Editing an antibody Fv against polyhydroxyalkanoic acid synthase

The binder covered a largely helical surface of polyhydroxyalkanoic acid synthase from an unclassified Limnohabitans, where aromatic and aliphatic side chains lay among charged ones. All structures and binding effects described here were computed, and none was measured.

Target sequence, possibly a single domain: MAEILIQRAHTLGMEKARTIAAKWQQEAQDDWGMDCTYVANETNEQGELQDRLNFERAGASGYLEVTATQLTMKLELGFLMASFKDKIEEKITGNLDKLLA

Starting Fv: VH: DVQLQESGPSLVKPSQTLSLTCSVTGDSITRNGYSWIRKFPGNRLEYMGFVNPRGGAEYNPSLKSRISITRDTSKNQYYLDLNSVTTEDTATYYCANGLFEYWGQGTLVTVSA VL: DIVLTQSPATLSVTPGNSVSLSCRASQSVSFLLHWYQQKSHESPRLLIKYIDELQSGIPSRFSGSGSGTDFTLSINSVETEDFGMYFCQQTFKDPATFGGGTKLEIK

Here is the predicted structure of the unmutated complex.
Amino acid sequence: MAEILIQRAHTLGMEKARTIAAKWQQEAQDDWGMDCTYVANETNEQGELQDRLNFERAGASGYLEVTATQLTMKLELGFLMASFKDKIEEKITGNLDKLLA
Amino acid sequence: DVQLQESGPSLVKPSQTLSLTCSVTGDSITRNGYSWIRKFPGNRLEYMGFVNPRGGAEYNPSLKSRISITRDTSKNQYYLDLNSVTTEDTATYYCANGLFEYWGQGTLVTVSA
Amino acid sequence: DIVLTQSPATLSVTPGNSVSLSCRASQSVSFLLHWYQQKSHESPRLLIKYIDELQSGIPSRFSGSGSGTDFTLSINSVETEDFGMYFCQQTFKDPATFGGGTKLEIK
């Protein structure tokens, strides 16, 4: 089992964070073959508005949580993909940072 | 520098179990994962399975009921057992690391009556 | 399983000319597409991983390109040592699979 966890603070606000989540969802579906479920308008343990995009496929599963000030991405990798964790993390980090720019 | 070496019989009779050893030097099999691949006559390569650093194994579904990959961490070796072989299992068998960067030299196994 | 279709099956070339070898995936493999060379009586040799990352010790006349489902291995100015089999491999989805290979031979 291998895990990738990426956290980024931002000042974009909730509306733009949702736009980023939508773009992430599209890439997850188109490029990675993920099944995605989007849950909007939850309240997290700190009382903040939070949306959560869940994504999964055979061999990989995870989520992207967005608030007005933070994005948190977690991805768990199965046997085959775990060998390529460092490269996968590099690509994902780069893509997320590009979306936040 | 990682090196892999396959060893085992070159001839196996139909219905028997094909058993091979991969000896690994320059890396620990508890630190990285390792795999078995075979090449059939006619140049078709088939990924057979993988053993991860914790000893868990995953197999190509095409081989699911016949294959076992195990290891001995004290010898830094991992093993292939393929049960109930037929002539269609005649191939050159390779061991390789999980990134497929390092391969053994290969060992030809012929299945013949 | 993800099927990788390599074309052409055989490519005859005069040394000094350049060639391109195709690998087409039945579904997206993202960037987890790799290329191997295998000469007679040798084990496979990793040439390129992650579409375009040339491995240490591999001559710069080799390069990779492509995305998603369509990938190309290019060899500029083929040398006599380059003749042999070339395979693409995906590690995006279990089980890992290889293409059927392209044989590069002297014209």
């Amino acid at each position: 089992m291998a895990e990738i966890l990426i956290q980024r603070a931002h000042t974009l606000g909730m509306e733009k964070a949702r736009t980023i989540a939508a773009k992430w969802q599209q890439e997850a579906q188109d490029d990675w073959g993920m099944d995605c479920t989007y849950v909007a308008n939850e309240t997290n343990e700190q009382g903040e508005l939070q949306d959560r995009l869940n994504f999964e496929r055979a061999g990989a599963s995870g989520y992207l949580e967005v608030t007005a000030t933070q994005l948190t991405m977690k991805l768990e990798l199965g046997f085959l993909m775990a060998s390529f964790k460092d490269k996968i993390e590099e690509k994902i980090t780069g893509n997320l940072d590009k979306l936040l720019a | 520098d990682v090196q892999l070496q396959e060893s085992g019989p070159s001839l196996v009779k139909p219905s028997q179990t094909l058993s091979l050893t991969c000896s690994v030097t320059g890396d620990s099999i508890t630190r990285n994962g390792y795999s078995w691949i075979r090449k059939f006559p006619g140049n078709r390569l088939e990924y057979m399975g993988f053993v991860n650093p914790r000893g868990g194994a995953e197999y190509n579904p095409s081989l699911k009921s016949r294959i076992s990959i195990t290891r001995d961490t004290s010898k830094n070796q991992y093993y292939l057992d393929l049960n109930s072989v037929t002539t269609e299992d005649t191939a050159t068998y390779y061991c390789a690391n999980g990134l497929f960067e390092y391969w053994g030299q290969g060992t030809l196994v012929t299945v013949s009556a | 399983d993800i099927v990788l279709t390599q074309s052409p099956a055989t490519l005859s070339v005069t040394p000094g000319n350049s060639v391109s070898l195709s690998c087409r995936a039945s579904q997206s493999v993202s960037f987890l597409l790799h290329w191997y060379q295998q000469k007679s009586h040798e084990s496979p040799r990793l040439l390129i991983k992650y579409i375009d990352e040339l491995q240490s010790g591999i001559p710069s006349r080799f390069s990779g390109s492509g995305s998603g489902t369509d990938f190309t291995l290019s060899i500029n100015s083929v040398e006599t040592e380059d003749f042999g089999m070339y395979f693409c491999q995906q590690t995006f989805k279990d089980p890992a699979t290889f293409g059927g290979g392209t044989k590069l031979e002297i014209k």

Residues were numbered sequentially along each chain, without an antibody numbering scheme. Each candidate was made from the running best and compared with it.

1. Light-chain Y50A, in CDR-L2, was predicted to impair binding greatly. Tyr50 had rested against target Phe84 and Lys87, whereas the alanine candidate could not be placed reliably on the target. A methyl group probably could not replace a ring spanning both side chains. The starting design remained the running best.

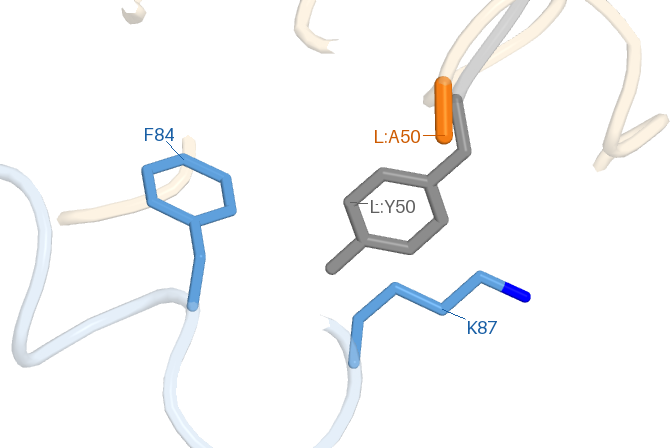
Light-chain Y50A overlaid on the earlier design's pose near target Phe84 and Lys87, with the old side chain gray, the new one orange and target residues blue. Dashes in these pictures mark polar contacts in a single prediction; the text goes by what most predictions agree on, which may be fewer bonds.

2. Light-chain F92L, in CDR-L3, left predicted binding about the same and was not kept. Like phenylalanine, leucine met target Trp32 and Arg57 and made a backbone hydrogen bond to Arg57. It lost target Met81, while light-chain Ser28 gained contact with target Asp31. An aromatic ring seemed dispensable here.

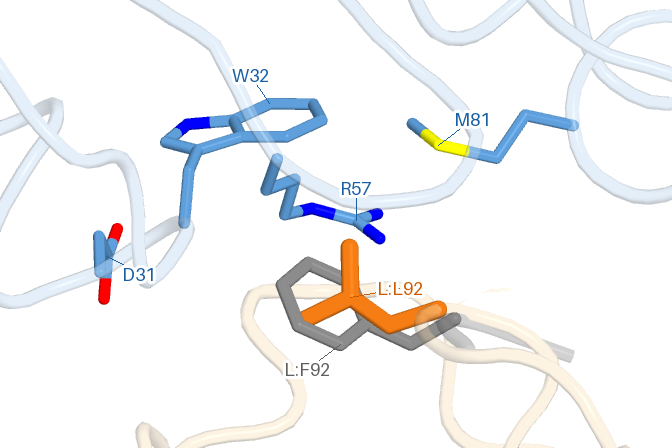
Light-chain F92L with target Asp31, Trp32, Arg57 and Met81.

3. With light-chain A96L, in CDR-L3, predicted binding was weaker, so alanine stayed. Both residues touched target Leu80, but the edit cost light-chain Thr91 its contact with that residue and light-chain Phe92 its contact with target Met81. The larger side chain may have pushed the loop away.

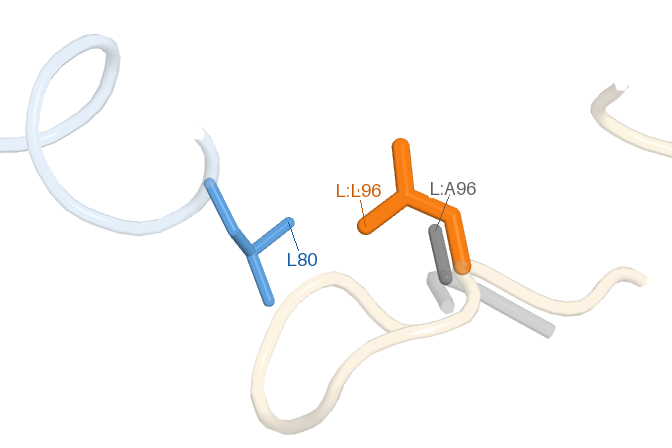
Light-chain A96L beside target Leu80.

4. Heavy-chain G56F, in CDR-H2, made little difference to predicted binding and was set aside. Glycine had only grazed target Phe79. The new ring lay against it, but heavy-chain Asn52 no longer did, so one contact apparently replaced another.

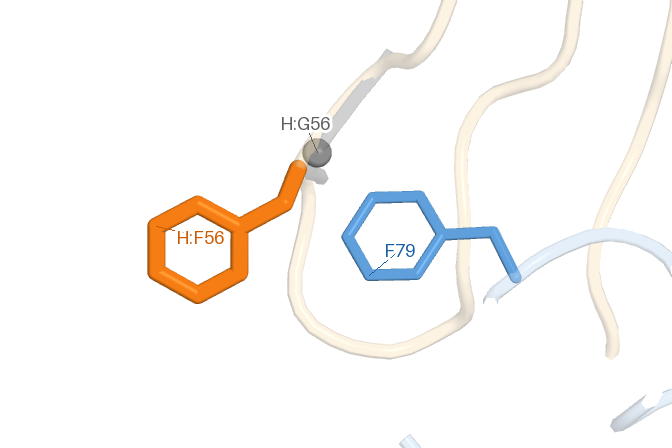
Heavy-chain G56F beside target Phe79.

5. Light-chain S30N, in CDR-L1, was predicted to improve binding and entered the running best. Serine had made only marginal contact with target Asp31 and Trp32. Asparagine formed a hydrogen bond to the Asp31 backbone and settled against Trp32, its longer, amide-bearing side chain probably bridging a gap that serine left open.

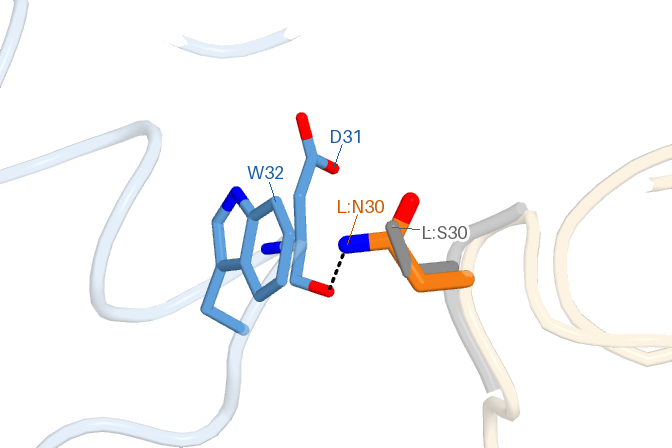
Light-chain S30N with target Asp31 and Trp32.

6. Predicted binding was essentially unchanged by heavy-chain G56L, and glycine was retained. Leucine made fuller contact with target Phe79, while heavy-chain Asn52 lost its own, as had happened with phenylalanine. Neither aliphatic nor aromatic bulk offered a net gain at this site.

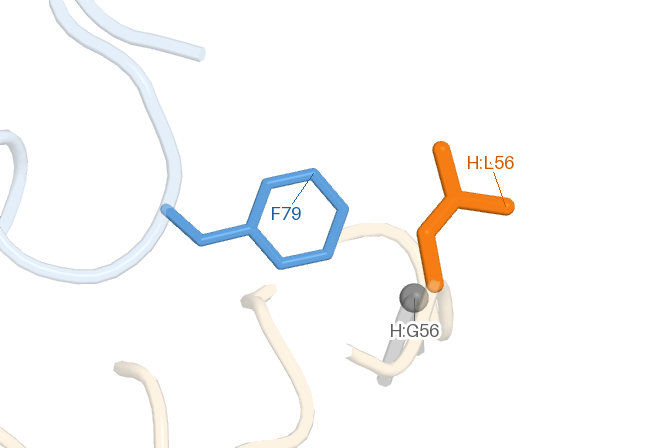
Heavy-chain G56L beside target Phe79.

7. Heavy-chain G98F, in CDR-H3, gave a poorer predicted binder and was discarded. Glycine had sat just within reach of target Ser83 and Phe84. Phenylalanine engaged target Leu80 and Ser83, but heavy-chain Phe100 parted from target Phe84, and light-chain Ala96 from Leu80. The added ring probably disturbed the fit of its neighbours.

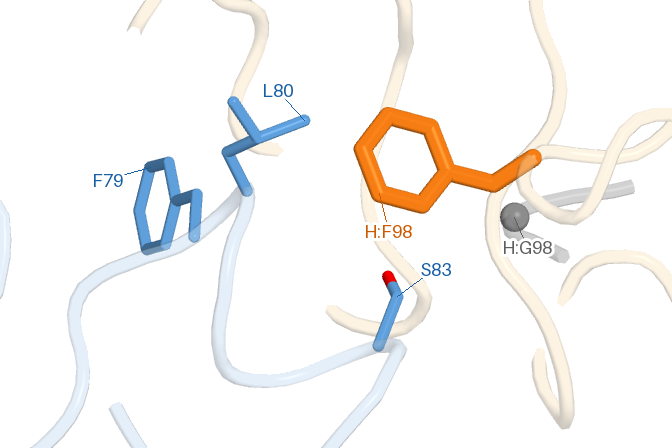
Heavy-chain G98F with target Phe79, Leu80 and Ser83.

8. Light-chain L32W, in CDR-L1, made predicted binding much weaker and was dropped. Leucine had leaned on target Phe84; with tryptophan, no dependable binding arrangement emerged. The double-ringed indole may have been too large for the site, although no contacts were available to confirm this.

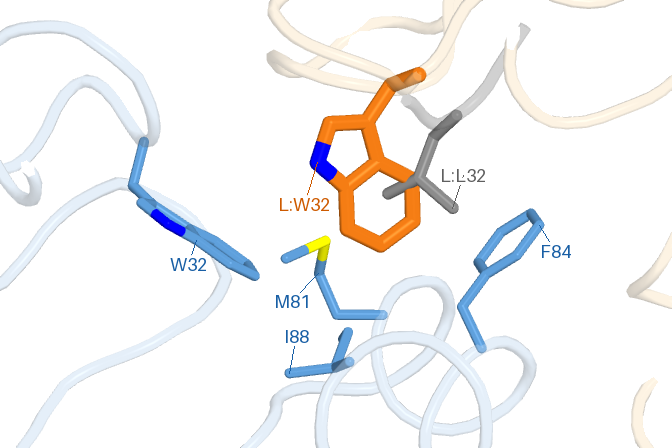
Light-chain L32W with target Trp32, Met81, Phe84 and Ile88.

9. Light-chain L32F produced a better predicted binder, which became the running best. Where leucine had reached only target Phe84, phenylalanine also met Trp32, Met81 and Ile88, suggesting that a single flat ring filled this hydrophobic recess well. Heavy-chain Tyr47, Phe50 and Phe100 gained contact with target Leu80. The benefit came despite lost contacts between heavy-chain Asn52 and target Phe79, heavy-chain Phe100 and target Phe84, and light-chain Asn30 and target Trp32.

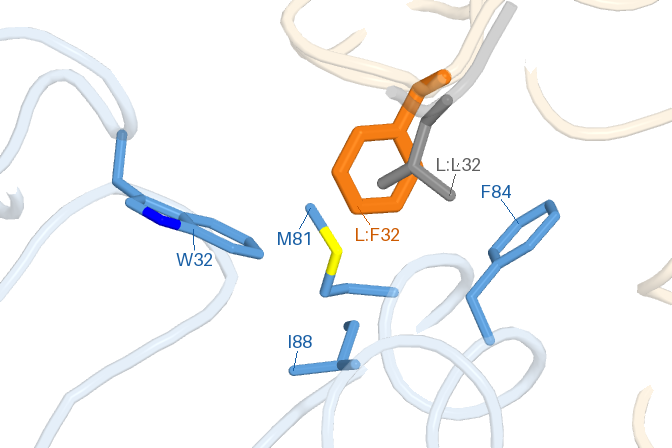
Light-chain L32F with target Trp32, Met81, Phe84 and Ile88.

10. Light-chain Y50W was predicted to impair binding, so tyrosine stayed. Tryptophan lay against the same target residues, Phe84 and Lys87, and the contacts therefore did not explain the decline. Together with the alanine result, it suggested a preference for tyrosine's particular size or chemistry.

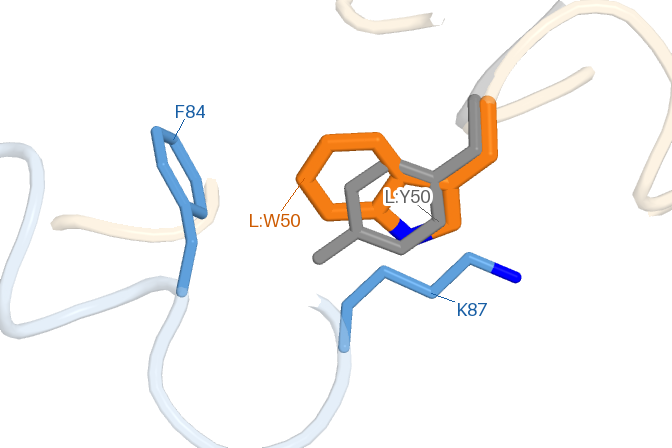
Light-chain Y50W with target Phe84 and Lys87.

11. Predicted binding was stronger with heavy-chain F50I, in CDR-H2, and the edit was carried forward. Phenylalanine had touched target Phe79 and Leu80, whereas isoleucine kept only Phe79. However, heavy-chain Glu58 gained a hydrogen bond to the Phe79 backbone, heavy-chain Asn52 returned to Phe79, and heavy-chain Phe100 regained target Phe84. The smaller side chain probably let the surrounding residues seat more closely.

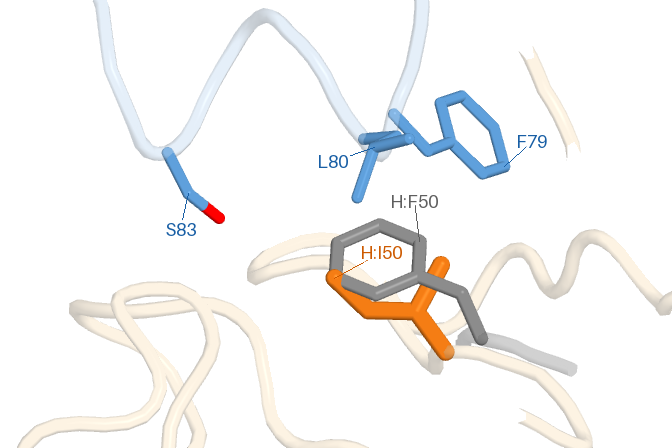
Heavy-chain F50I with target Phe79, Leu80 and Ser83.

12. Light-chain K93L, in CDR-L3, gave a comparable predicted binder and was not adopted. Lysine had brushed target Arg57, and leucine came only loosely near target Arg57, Ala58 and Leu80. The position seemed too peripheral for the exchange of a charge for a hydrophobic group to matter.

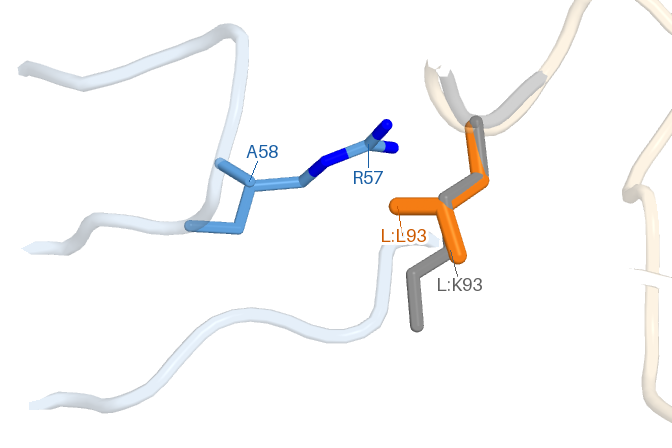
Light-chain K93L with target Arg57 and Ala58.

13. Light-chain P95R, also in CDR-L3, had no clear effect on predicted binding, and proline remained. Proline had lacked a consistent target partner, and arginine merely skimmed target Leu80. Light-chain Asp94 and Ala96 lost contact with Leu80, while light-chain Lys93 came near the similarly charged target Arg57. These changes looked unfavorable, so they did not account for the neutral result.

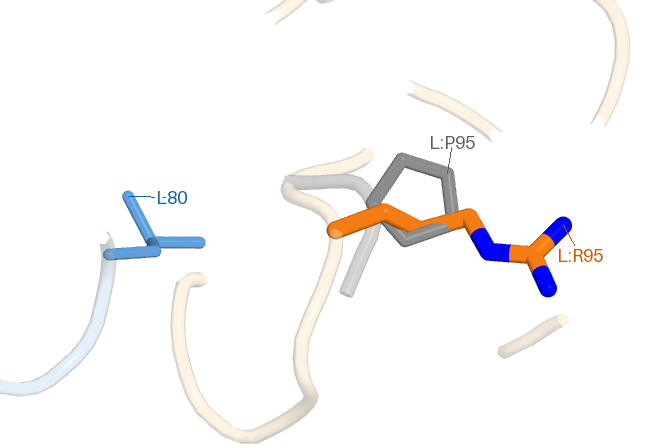
Light-chain P95R beside target Leu80.

14. Light-chain F32W gave a far poorer predicted binder and was rejected. Tryptophan preserved the contacts with target Trp32, Phe84 and Ile88 but lost Met81, and light-chain Ala96 came away from target Leu80. As in the earlier candidate with tryptophan here, the indole probably exceeded the space that accommodated phenylalanine.

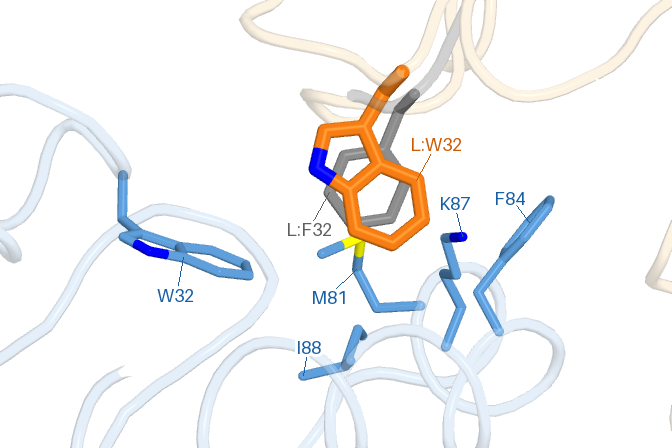
Light-chain F32W with target Trp32, Met81, Phe84, Lys87 and Ile88.

15. After light-chain Q55N, in CDR-L2, predicted binding stayed much as it was, as did the running best. Neither amide made lasting contact with the target, so shortening the side chain presumably had little to disturb.

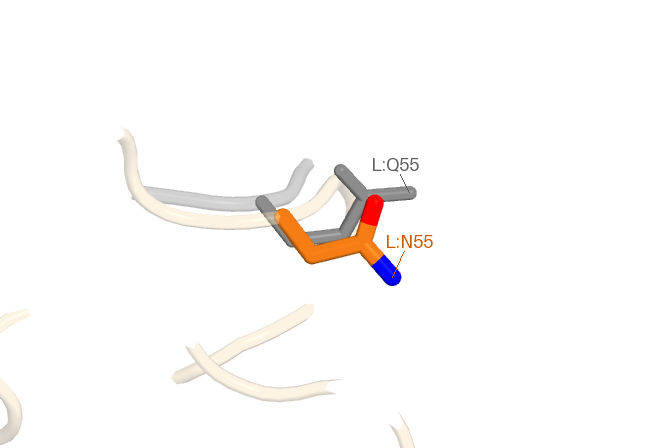
Light-chain Q55N, with no target residue near enough to be drawn.

16. Heavy-chain G98L was predicted to impair binding severely, and glycine was kept. Leucine pressed against target Ser83, which glycine had scarcely reached, and light-chain Phe92 gained contact with target Met81. However, heavy-chain Phe100 lost both target Leu80 and Phe84, and the hydrogen bond from heavy-chain Glu58 to the target Phe79 backbone disappeared. Like phenylalanine, leucine seemed to crowd a position with little room for a side chain.

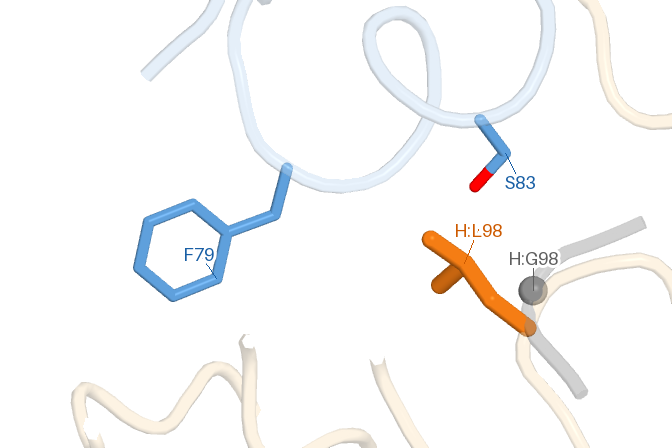
Heavy-chain G98L with target Phe79 and Ser83.

The overall best design combined light-chain S30N+L32F with heavy-chain F50I. It was a far better predicted binder than the starting Fv, and its interface was modelled with confidence.

Final Fv: VH: DVQLQESGPSLVKPSQTLSLTCSVTGDSITRNGYSWIRKFPGNRLEYMGIVNPRGGAEYNPSLKSRISITRDTSKNQYYLDLNSVTTEDTATYYCANGLFEYWGQGTLVTVSA VL: DIVLTQSPATLSVTPGNSVSLSCRASQSVNFFLHWYQQKSHESPRLLIKYIDELQSGIPSRFSGSGSGTDFTLSINSVETEDFGMYFCQQTFKDPATFGGGTKLEIK

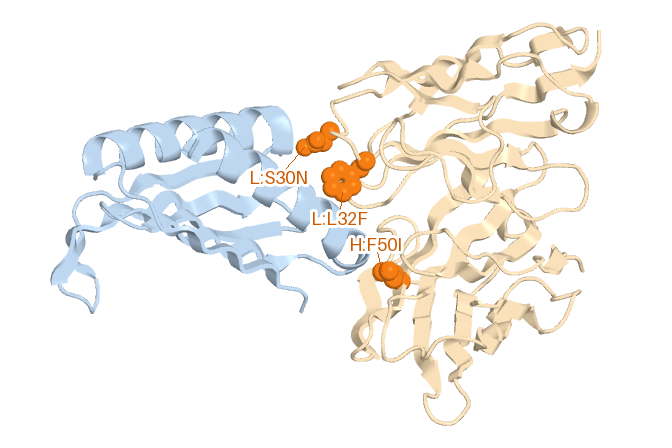
The whole final complex, with the target pale blue, the binder pale orange and the side chains that differ from the start shown as orange spheres.

The predictions favored a closely fitted hydrophobic centre around target Phe84. Phenylalanine was the preferred residue at light-chain 32, where it also reached target Trp32, Met81 and Ile88, and tyrosine was preferred at light-chain 50, against target Phe84 and Lys87. Heavy-chain Leu99 and Phe100 and light-chain Phe31, Thr91 and Phe92 lined this patch, with leucine also tolerated at light-chain 92. Near target Phe79 and Leu80, modest side chains fared best: isoleucine at heavy-chain 50, alanine at light-chain 96 and glycine at heavy-chain 98.

Around that centre, the favored design placed polar groups against the target backbone, with light-chain Asn30 at Asp31 and heavy-chain Glu58 at Phe79. It also retained the salt bridge from light-chain Glu53 to target Lys87 and the backbone hydrogen bond between light-chain Phe92 and target Arg57. The predictions argued against tryptophan at light-chain 32 or 50, alanine at light-chain 50, and added bulk at light-chain 96 or heavy-chain 98. The edits tried at heavy-chain 56 and light-chain 55, 93 and 95 offered no clear benefit. Larger side chains tended to help only where they fitted the available space, and a smaller one could help when it appeared to let its neighbours reach the target.